# Recognition of a TIGR02265 family protein by an antibody Fv

An arginine on a β-strand was the most distinctive residue of this site, on a TIGR02265 family protein from Archangiaceae. Arginine offers a partner a positive charge, hydrogen-bond donors and a flat face, and this one had two more arginines for company on a surface made mostly of strands and loops.

Target sequence: MFLNGMLKSIRALAGDAVAKQCLEASGHEQLVDAFNYPATLQLQFLSIAMPALLARCASHDQAMRKLGRDAVMDFLGTTAGRMLLTLSGKDPKRLVESLPSARKASVNFGTQVIEWIGPKQGRVIFKREFMPHAYYAGMVEMLLELGGATMVGVRSRQTGRVDSEVIFTWD

Starting antibody Fv: VH: QVQLVQSGAEVKKPGASVKVSCKAFGYTFTNYYIHWVRQAPGQGLEWVGWIDPDSGKTNYAQKFQGRVTMTRDTSISTAYMELSRLRSDDTAVYYCARSPGRGFSGGSFDYWGQGTMVTVSS VL: DIQMTQSPSSVSASVGDRVTIACRASQSINDLLNWYQQRPGKAPQLLIYAASNLESGVPSRFSGSGSGTDFTLTINSLQPEDFATYYCQQDYSLPLTFGGGTKLEIK

This is the structural model for those sequences.
Amino acid sequence: MFLNGMLKSIRALAGDAVAKQCLEASGHEQLVDAFNYPATLQLQFLSIAMPALLARCASHDQAMRKLGRDAVMDFLGTTAGRMLLTLSGKDPKRLVESLPSARKASVNFGTQVIEWIGPKQGRVIFKREFMPHAYYAGMVEMLLELGGATMVGVRSRQTGRVDSEVIFTWD
Amino acid sequence: QVQLVQSGAEVKKPGASVKVSCKAFGYTFTNYYIHWVRQAPGQGLEWVGWIDPDSGKTNYAQKFQGRVTMTRDTSISTAYMELSRLRSDDTAVYYCARSPGRGFSGGSFDYWGQGTMVTVSS
Amino acid sequence: DIQMTQSPSSVSASVGDRVTIACRASQSINDLLNWYQQRPGKAPQLLIYAASNLESGVPSRFSGSGSGTDFTLTINSLQPEDFATYYCQQDYSLPLTFGGGTKLEIK
Repeated sequence: MFLNGMLKSIRALAGDAVAKQCLEASGHEQLVDAFNYPATLQLQFLSIAMPALLARCASHDQAMRKLGRDAVMDFLGTTAGRMLLTLSGKDPKRLVESLPSARKASVNFGTQVIEWIGPKQGRVIFKREFMPHAYYAGMVEMLLELGGATMVGVRSRQTGRVDSEVIFTWD
Repeated sequence: QVQLVQSGAEVKKPGASVKVSCKAFGYTFTNYYIHWVRQAPGQGLEWVGWIDPDSGKTNYAQKFQGRVTMTRDTSISTAYMELSRLRSDDTAVYYCARSPGRGFSGGSFDYWGQGTMVTVSS
Repeated sequence: DIQMTQSPSSVSASVGDRVTIACRASQSINDLLNWYQQRPGKAPQLLIYAASNLESGVPSRFSGSGSGTDFTLTINSLQPEDFATYYCQQDYSLPLTFGGGTKLEIK
């Protein structure tokens, strides 16, 4: 489910040859959407794809942000994602608040805590989440956009080896 | 024109409670958080907490947890802060303030009430 | 909790002077820092949000800068109405916290 979406994004951003390399290095002929895979496989895909992503994106952060945005879009194409979107409606606050449930449906690691500073401003604290911080900025950005938010602003930082924070706002 | 109008000054004895009101004008009351901030005489500003007038959800600074209750009445666009078990160091001006609800300014306070002096003395 | 430390605690200056006020956060707050002016007996008024953005109606002689942990408020060409107390405030995380204030007095 989640890793197949990542392969699709890698193919779109870096090409078929790189996506094939990722799948071959995994030791699997195909990935099964319903299964949880170890976080090391996600990081392996990133390691293989990074040179090609950097060649086609303006920066490491831009590449990670695109992958994070695509991960949200790929999840919403699943039965579980469509159910969560239906329950949340077109509301930026509800979609951001759905993030912990969406992650539990996709992976079996990590925690995500949302702290609201104001009606259209907050931050998400990601713990035991293994991608670079800009990936999670892309996820939050996409959720807000799908909720109908305009003038979305996101900033992110690495707060630990496997921890990130994303501060977000909209108009 | 946006305006926040607070209730008048209060004098209380230790152990009592006080309830301060903050009436909003000139904007959609339920679209913005109301924050409460206090200032002891000659001292700086201290955040007490916020209320989301739409949901009624609150968040209090830990030092006030268990003693403060924030409520609202959406039919009259009014927020309330009640502080119980008052002590002399609760003597302060209590302000309500609104968050602007835009961009990265959303955690700033663009409109403030005039303040309510609460004096706690025996 | 994020501690906000202002310096100096007071400053004396003359009309026309340039004054700089510092604010330091105990941890990175990105650019989520706001500045307020408080005249005696009045509620605070927002001057600057997100470190460097002037609130509508605030004179252009006020400016803010900084990110991370170190921030400054600068007043160019001080006017009589600028003699007040100034506070910084972070809105990165709860609880929201203020600096201790800087009292600007006429020399």

All structures and outcomes described here were computed, and none was checked by experiment. Antibody residues are marked HC (heavy chain) or LC (light chain), and unmarked residues belong to the target. Numbering is sequential along each chain and follows no antibody scheme. Each variant was made from the best design so far and compared with it.

## The heavy chain and the loop around P119

The first variant, HC N31D, was flagged for a possible gain in predicted affinity. The starting Fv could not be placed on the target with confidence, whereas the variant could, with its new CDR-H1 aspartate just grazing P119. So faint a contact did not explain the gain. The swap was carried forward.

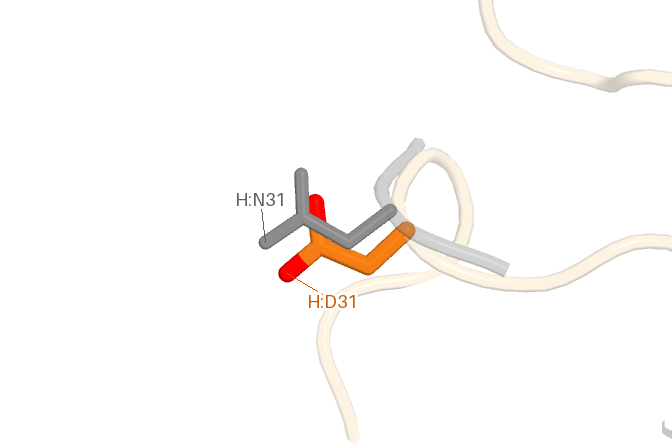
HC N31D, with the old side chain gray and the new one orange; target residues, blue in close-ups, were too distant to be drawn here. These views use one predicted model apiece and draw its polar contacts as dashes; the text goes by what most predictions agree on, which may be fewer bonds.

HC Y33F + HC F104D likely made the Fv a far looser binder and was discarded. HC Y33 in CDR-H1 had rested against I117, G118 and P119, and HC F104 in CDR-H3 against G153, R155 and T169. After the swaps, no reliable complex emerged. Replacing a packed ring with a carboxylate seemed harsher than removing a hydroxyl, but neither swap was tried alone.

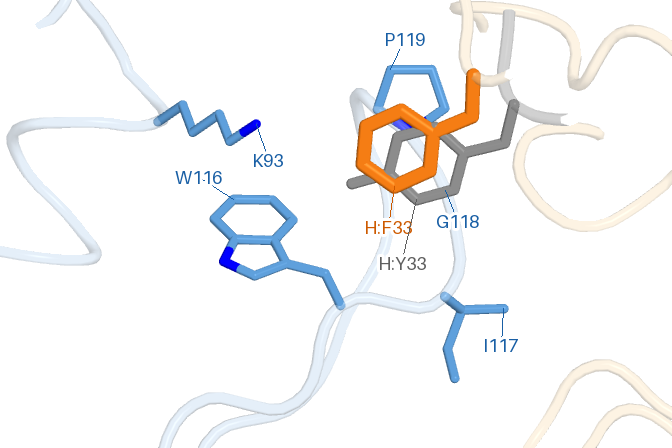
HC Y33F beside target K93, W116, I117, G118 and P119.

For HC S99T, the direction of predicted binding was steeply downward. This CDR-H3 serine had only brushed G118 and P119, yet with threonine the Fv had no well-defined position. The branched side chain may have crowded its neighbors or altered the loop's shape. Serine stayed.

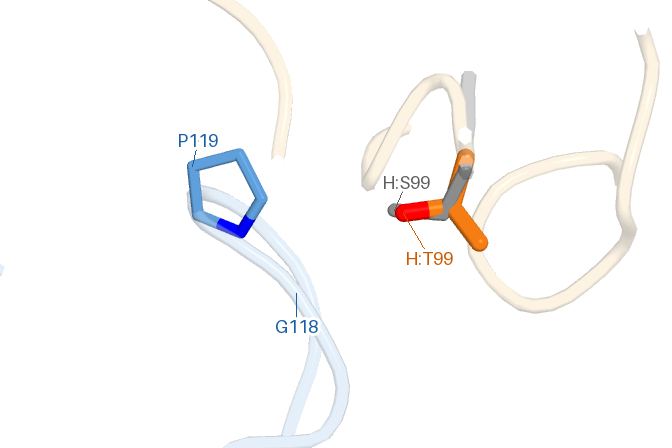
HC S99T beside target G118 and P119.

The model suggested that HC G101M left affinity much lower than before. The glycine, also in CDR-H3, had lain at the fringe of P119, K120 and W170. With methionine in this background the docking became uncertain, leaving no contacts from which to read a cause. The variant was set aside.

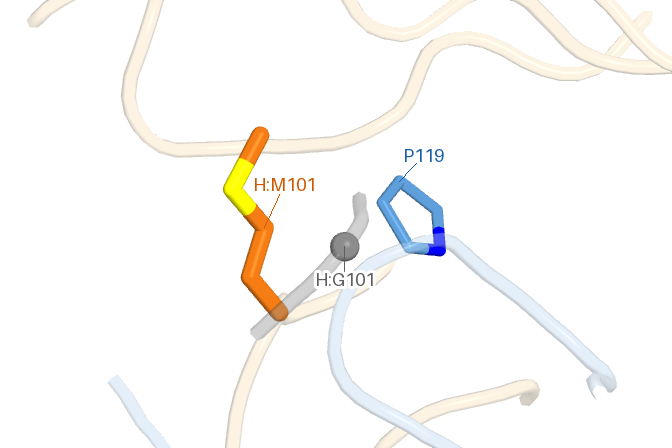
HC G101M beside target P119.

## CDR-H3, CDR-L3 and the target's strands

When HC G101M + LC Y92I was tried, modelled binding dropped sharply. LC Y92 in CDR-L3 had packed against R123, E165 and I167 and hydrogen-bonded to R157 and E165, while the variant gave no credible binding mode. Isoleucine can supply neither the ring nor the hydroxyl. However, the methionine alone had already been very costly, so the tyrosine's share was unknown. The pair was dropped.

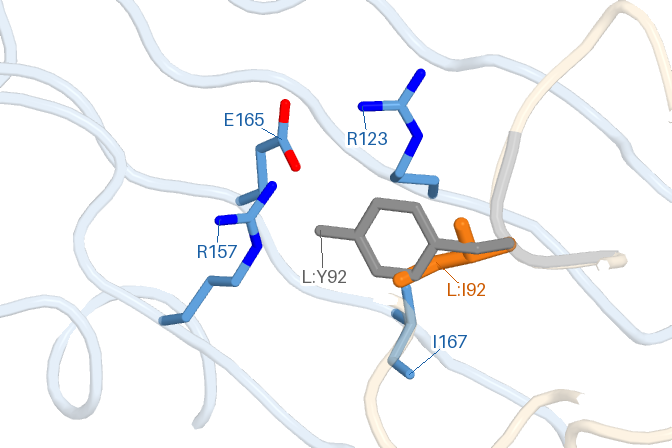
LC Y92I, laid onto the earlier design's pose, with target R123, R157, E165 and I167.

HC R102S drew a flag for a possible loss of predicted affinity. The CDR-H3 arginine had made glancing contact with T169, W170 and D171. Serine settled more closely against D171, but elsewhere HC W50 came away from W116. Losing a positive charge near the acidic end of the target may have mattered, although no salt bridge had been modelled there. Arginine was retained.

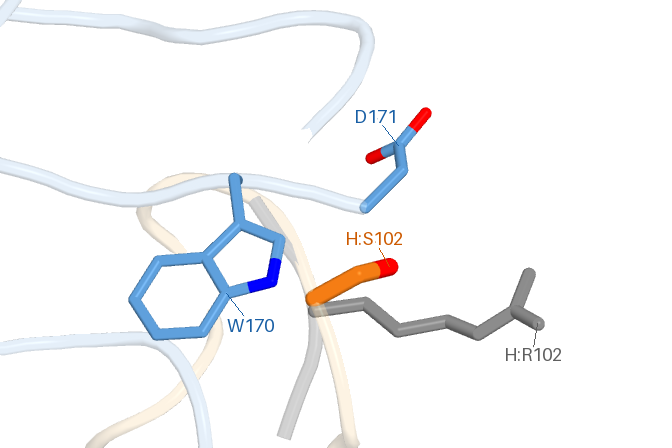
HC R102S beside target W170 and D171.

LC S93Y was predicted to give a much looser binder than the best design so far. The CDR-L3 serine had sat just within reach of E115, I117 and R123, and with tyrosine the Fv could no longer be placed reliably. There was perhaps too little room for a ring, and the swap was not kept.

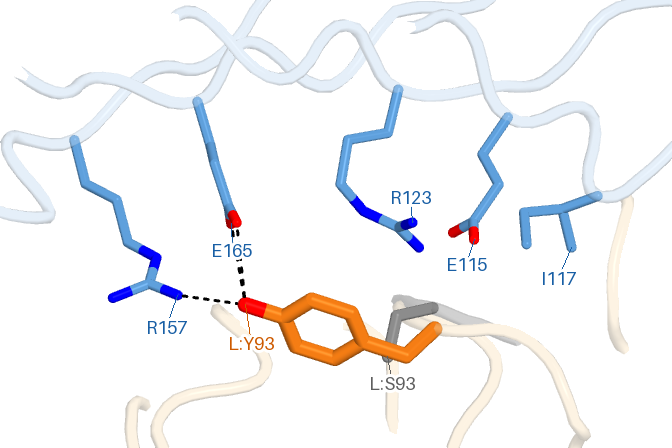
LC S93Y among target E115, I117, R123, R157 and E165.

With LC D91G, predicted binding moved upward. Aspartate and glycine alike only skimmed I117 and Q121, but HC F104 gained packing against F168. Removing a carboxylate that had no charged partner on the target may have lowered the cost of shedding water, or let the neighboring CDR-H3 settle. The swap joined HC N31D in the best design so far.

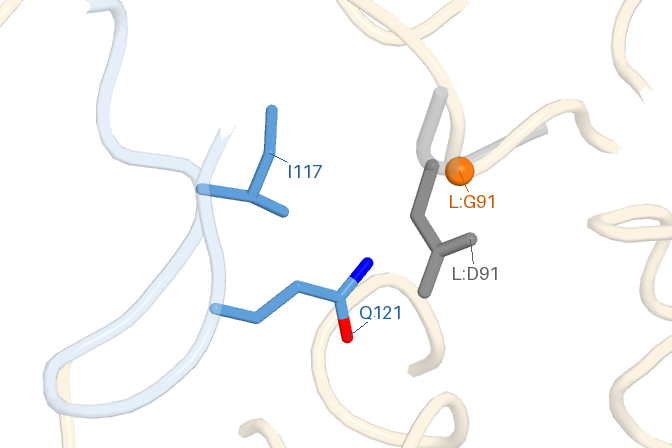
LC D91G beside target I117 and Q121.

According to the model, HC G107N left affinity far lower than before. This CDR-H3 glycine had lightly touched the same two residues, I117 and Q121, and asparagine left the complex poorly defined. The position plausibly needed glycine's small size or its backbone freedom, and glycine remained.

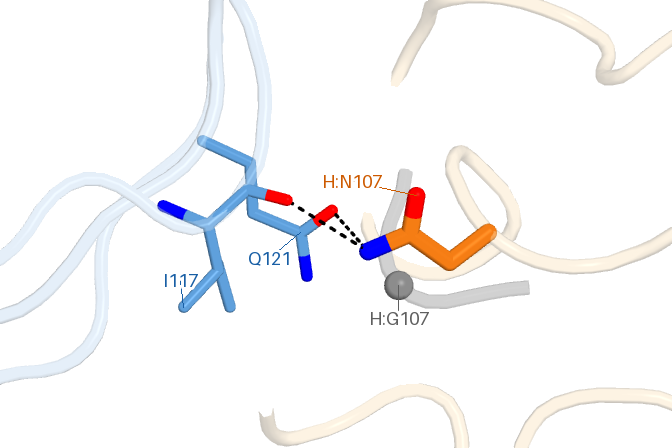
HC G107N beside target I117 and Q121.

HC G106D was tried next, and computed binding fell steeply. The glycine had made a backbone hydrogen bond to Q121, whereas the aspartate variant found no dependable placement. Although aspartate has the same backbone groups, its bulk and charge may have prevented the close approach that the bond required. The swap was rejected.

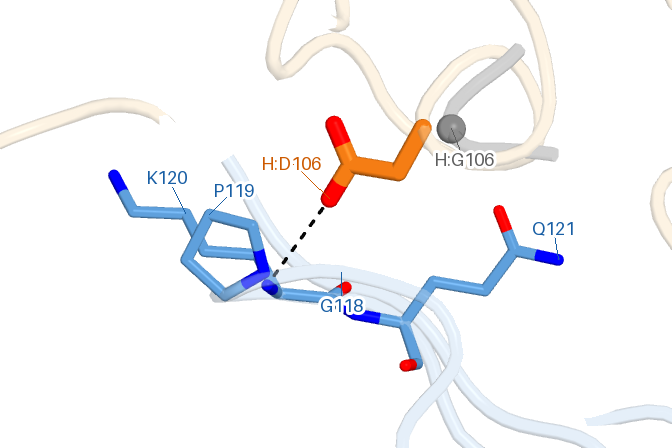
HC G106D beside target G118, P119, K120 and Q121.

## CDR-L1, the R155–R157 strand and the surrounding loops

The flag on LC S28Y was a possible gain in predicted affinity. Serine in CDR-L1 had scarcely reached R157, while tyrosine packed against it, and HC F104 added a contact with Q121. An aromatic ring can lie along an arginine's chain or its charged face, which may have helped in this background. The swap was carried forward.

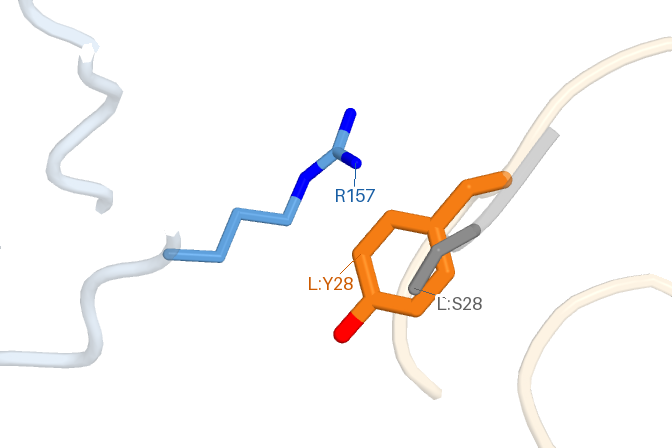
LC S28Y beside target R157.

LC Y28K was expected to make the Fv a far looser binder. Lysine kept only a marginal contact with R157 where the ring had packed. LC N30 also lost its hydrogen bond to R155 and HC F104 its packing against Q121, although LC L32 gained contact with I167. Repulsion between lysine and the target's arginines was a reasonable explanation. Tyrosine stayed.

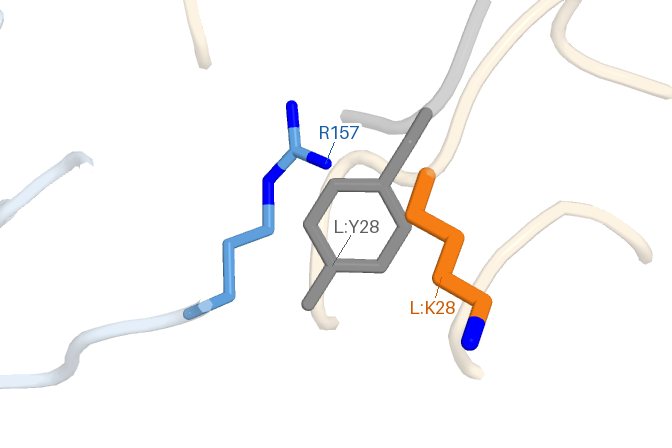
LC Y28K beside target R157.

For HC G101M + LC N30F, the predicted direction of binding was upward. LC N30 had hydrogen-bonded to R155 and packed against I167, whereas phenylalanine spread across R155, S156, R157 and I167. HC M101 lay against P119 and K120, which glycine had only grazed. Elsewhere LC L32 met I167 and LC Y92 gained a hydrogen bond to R123. Two polar links were lost: the salt bridge from HC D52 to K93 and the backbone hydrogen bond between LC L94 and E115.

Broader packing may have outweighed those losses. Methionine alone had fared badly, but that was before LC D91G and LC S28Y were present, so the reversal could not be assigned to phenylalanine alone. Both swaps were carried forward.

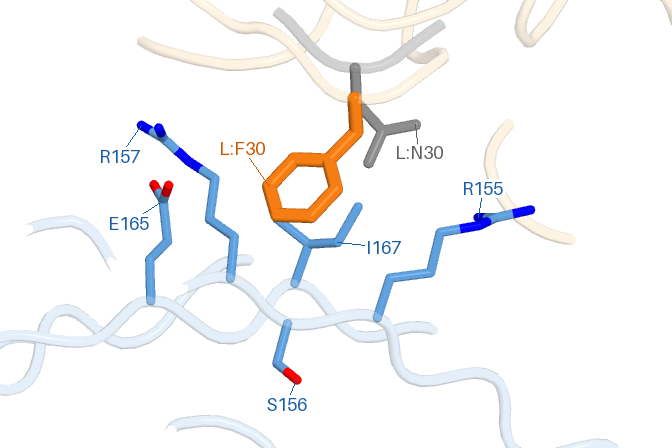
LC N30F among target R155, S156, R157, E165 and I167.

The model suggested that HC Y32F + LC S93F left affinity much lower than before. HC Y32 had been in slight contact with P119, and LC S93 with E115, I117 and R123. The variant had no trustworthy docked structure. A second setback with a ring in place of LC S93 was consistent with crowding there, though the lost HC Y32 hydroxyl could have contributed. Neither swap was kept.

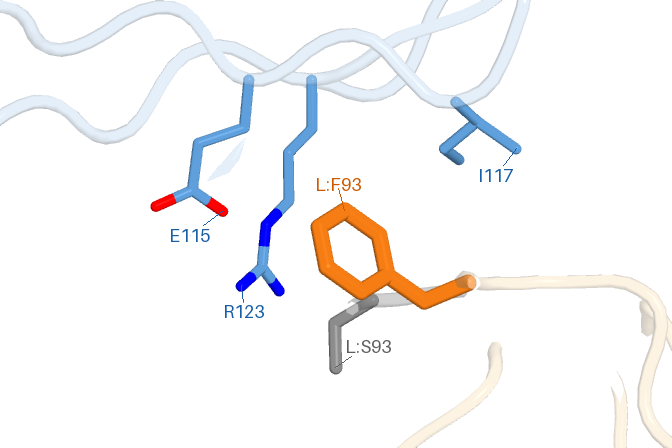
LC S93F beside target E115, I117 and R123.

When LC F30I was tried, binding dropped in the model. Of the four residues that phenylalanine had covered, isoleucine packed against R155 only. Hydrogen bonds from the HC G103 backbone to D171 and from LC Y92 to R123 disappeared, as did the packing of HC F104 against Q121. New contacts formed between HC W50 and the W116 backbone, HC F104 and V154, and LC Y92 and R157, but apparently did not compensate. A flat ring seemed to span this strand better than a short, branched side chain, and phenylalanine was retained.

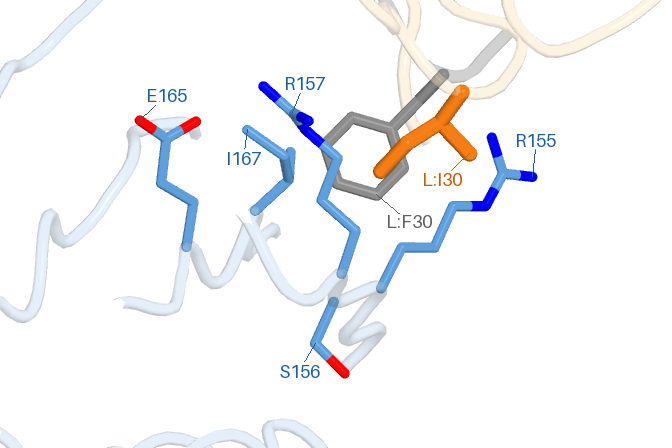
LC F30I among target R155, S156, R157, E165 and I167.

HC S105G + LC Y28S was flagged as possibly making no difference to predicted affinity. Glycine, like HC S105 before it, only brushed Q121, while the light-chain serine gave up the ring's packing against R157. Hydrogen bonds involving backbone atoms appeared between HC W50 and W116 and between LC L94 and E115, and the one between HC G103 and D171 was lost. Either the glycine offset the missing ring, or the ring mattered less once LC F30 also covered R157. The best design so far stood unchanged.

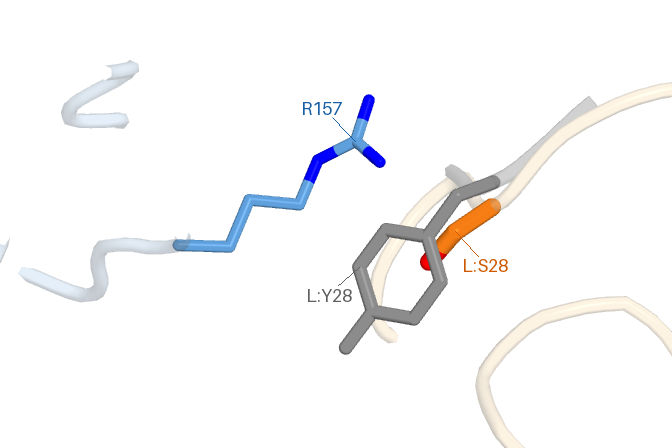
LC Y28S beside target R157.

## The interface as a whole

The best design overall carried HC N31D + HC G101M + LC S28Y + LC N30F + LC D91G. It was predicted to bind far better than the starting Fv, and its interface was modelled with confidence.

Final sequence: VH: QVQLVQSGAEVKKPGASVKVSCKAFGYTFTDYYIHWVRQAPGQGLEWVGWIDPDSGKTNYAQKFQGRVTMTRDTSISTAYMELSRLRSDDTAVYYCARSPMRGFSGGSFDYWGQGTMVTVSS VL: DIQMTQSPSSVSASVGDRVTIACRASQYIFDLLNWYQQRPGKAPQLLIYAASNLESGVPSRFSGSGSGTDFTLTINSLQPEDFATYYCQQGYSLPLTFGGGTKLEIK

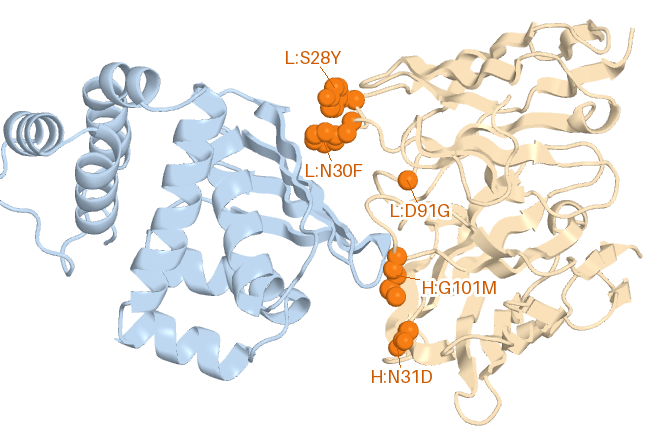
The whole final complex, with the target pale blue, the Fv pale orange and the side chains that differ from the start as orange spheres.

On this target, the predictions favored aromatic rings laid over the arginine-bearing strands. LC F30 covered R155 through R157 and I167, and LC Y28 added packing against R157, though it could be given up in one paired swap. LC Y92 combined packing with hydrogen bonds to R123 and E165, and HC F104 spanned Q121, G153, R155 and I167 through T169. Around these rings, LC D31 formed a salt bridge with R155, LC L32 met I167, and LC L94 lay against E115 and I117. HC Y33 and HC M101 covered the loop around P119, although the methionine was accepted only alongside the light-chain swaps.

Between the large side chains, the predictions favored small ones: HC G103 and HC G106 for backbone hydrogen bonds, and HC S99, HC G107, LC G91 and LC S93 where contact was light. They also favored keeping HC D31 and HC R102, for reasons the contacts left unclear. They argued against lysine facing R157, isoleucine in place of LC F30, a ring in place of LC S93, and added bulk or charge at HC G106 and HC G107.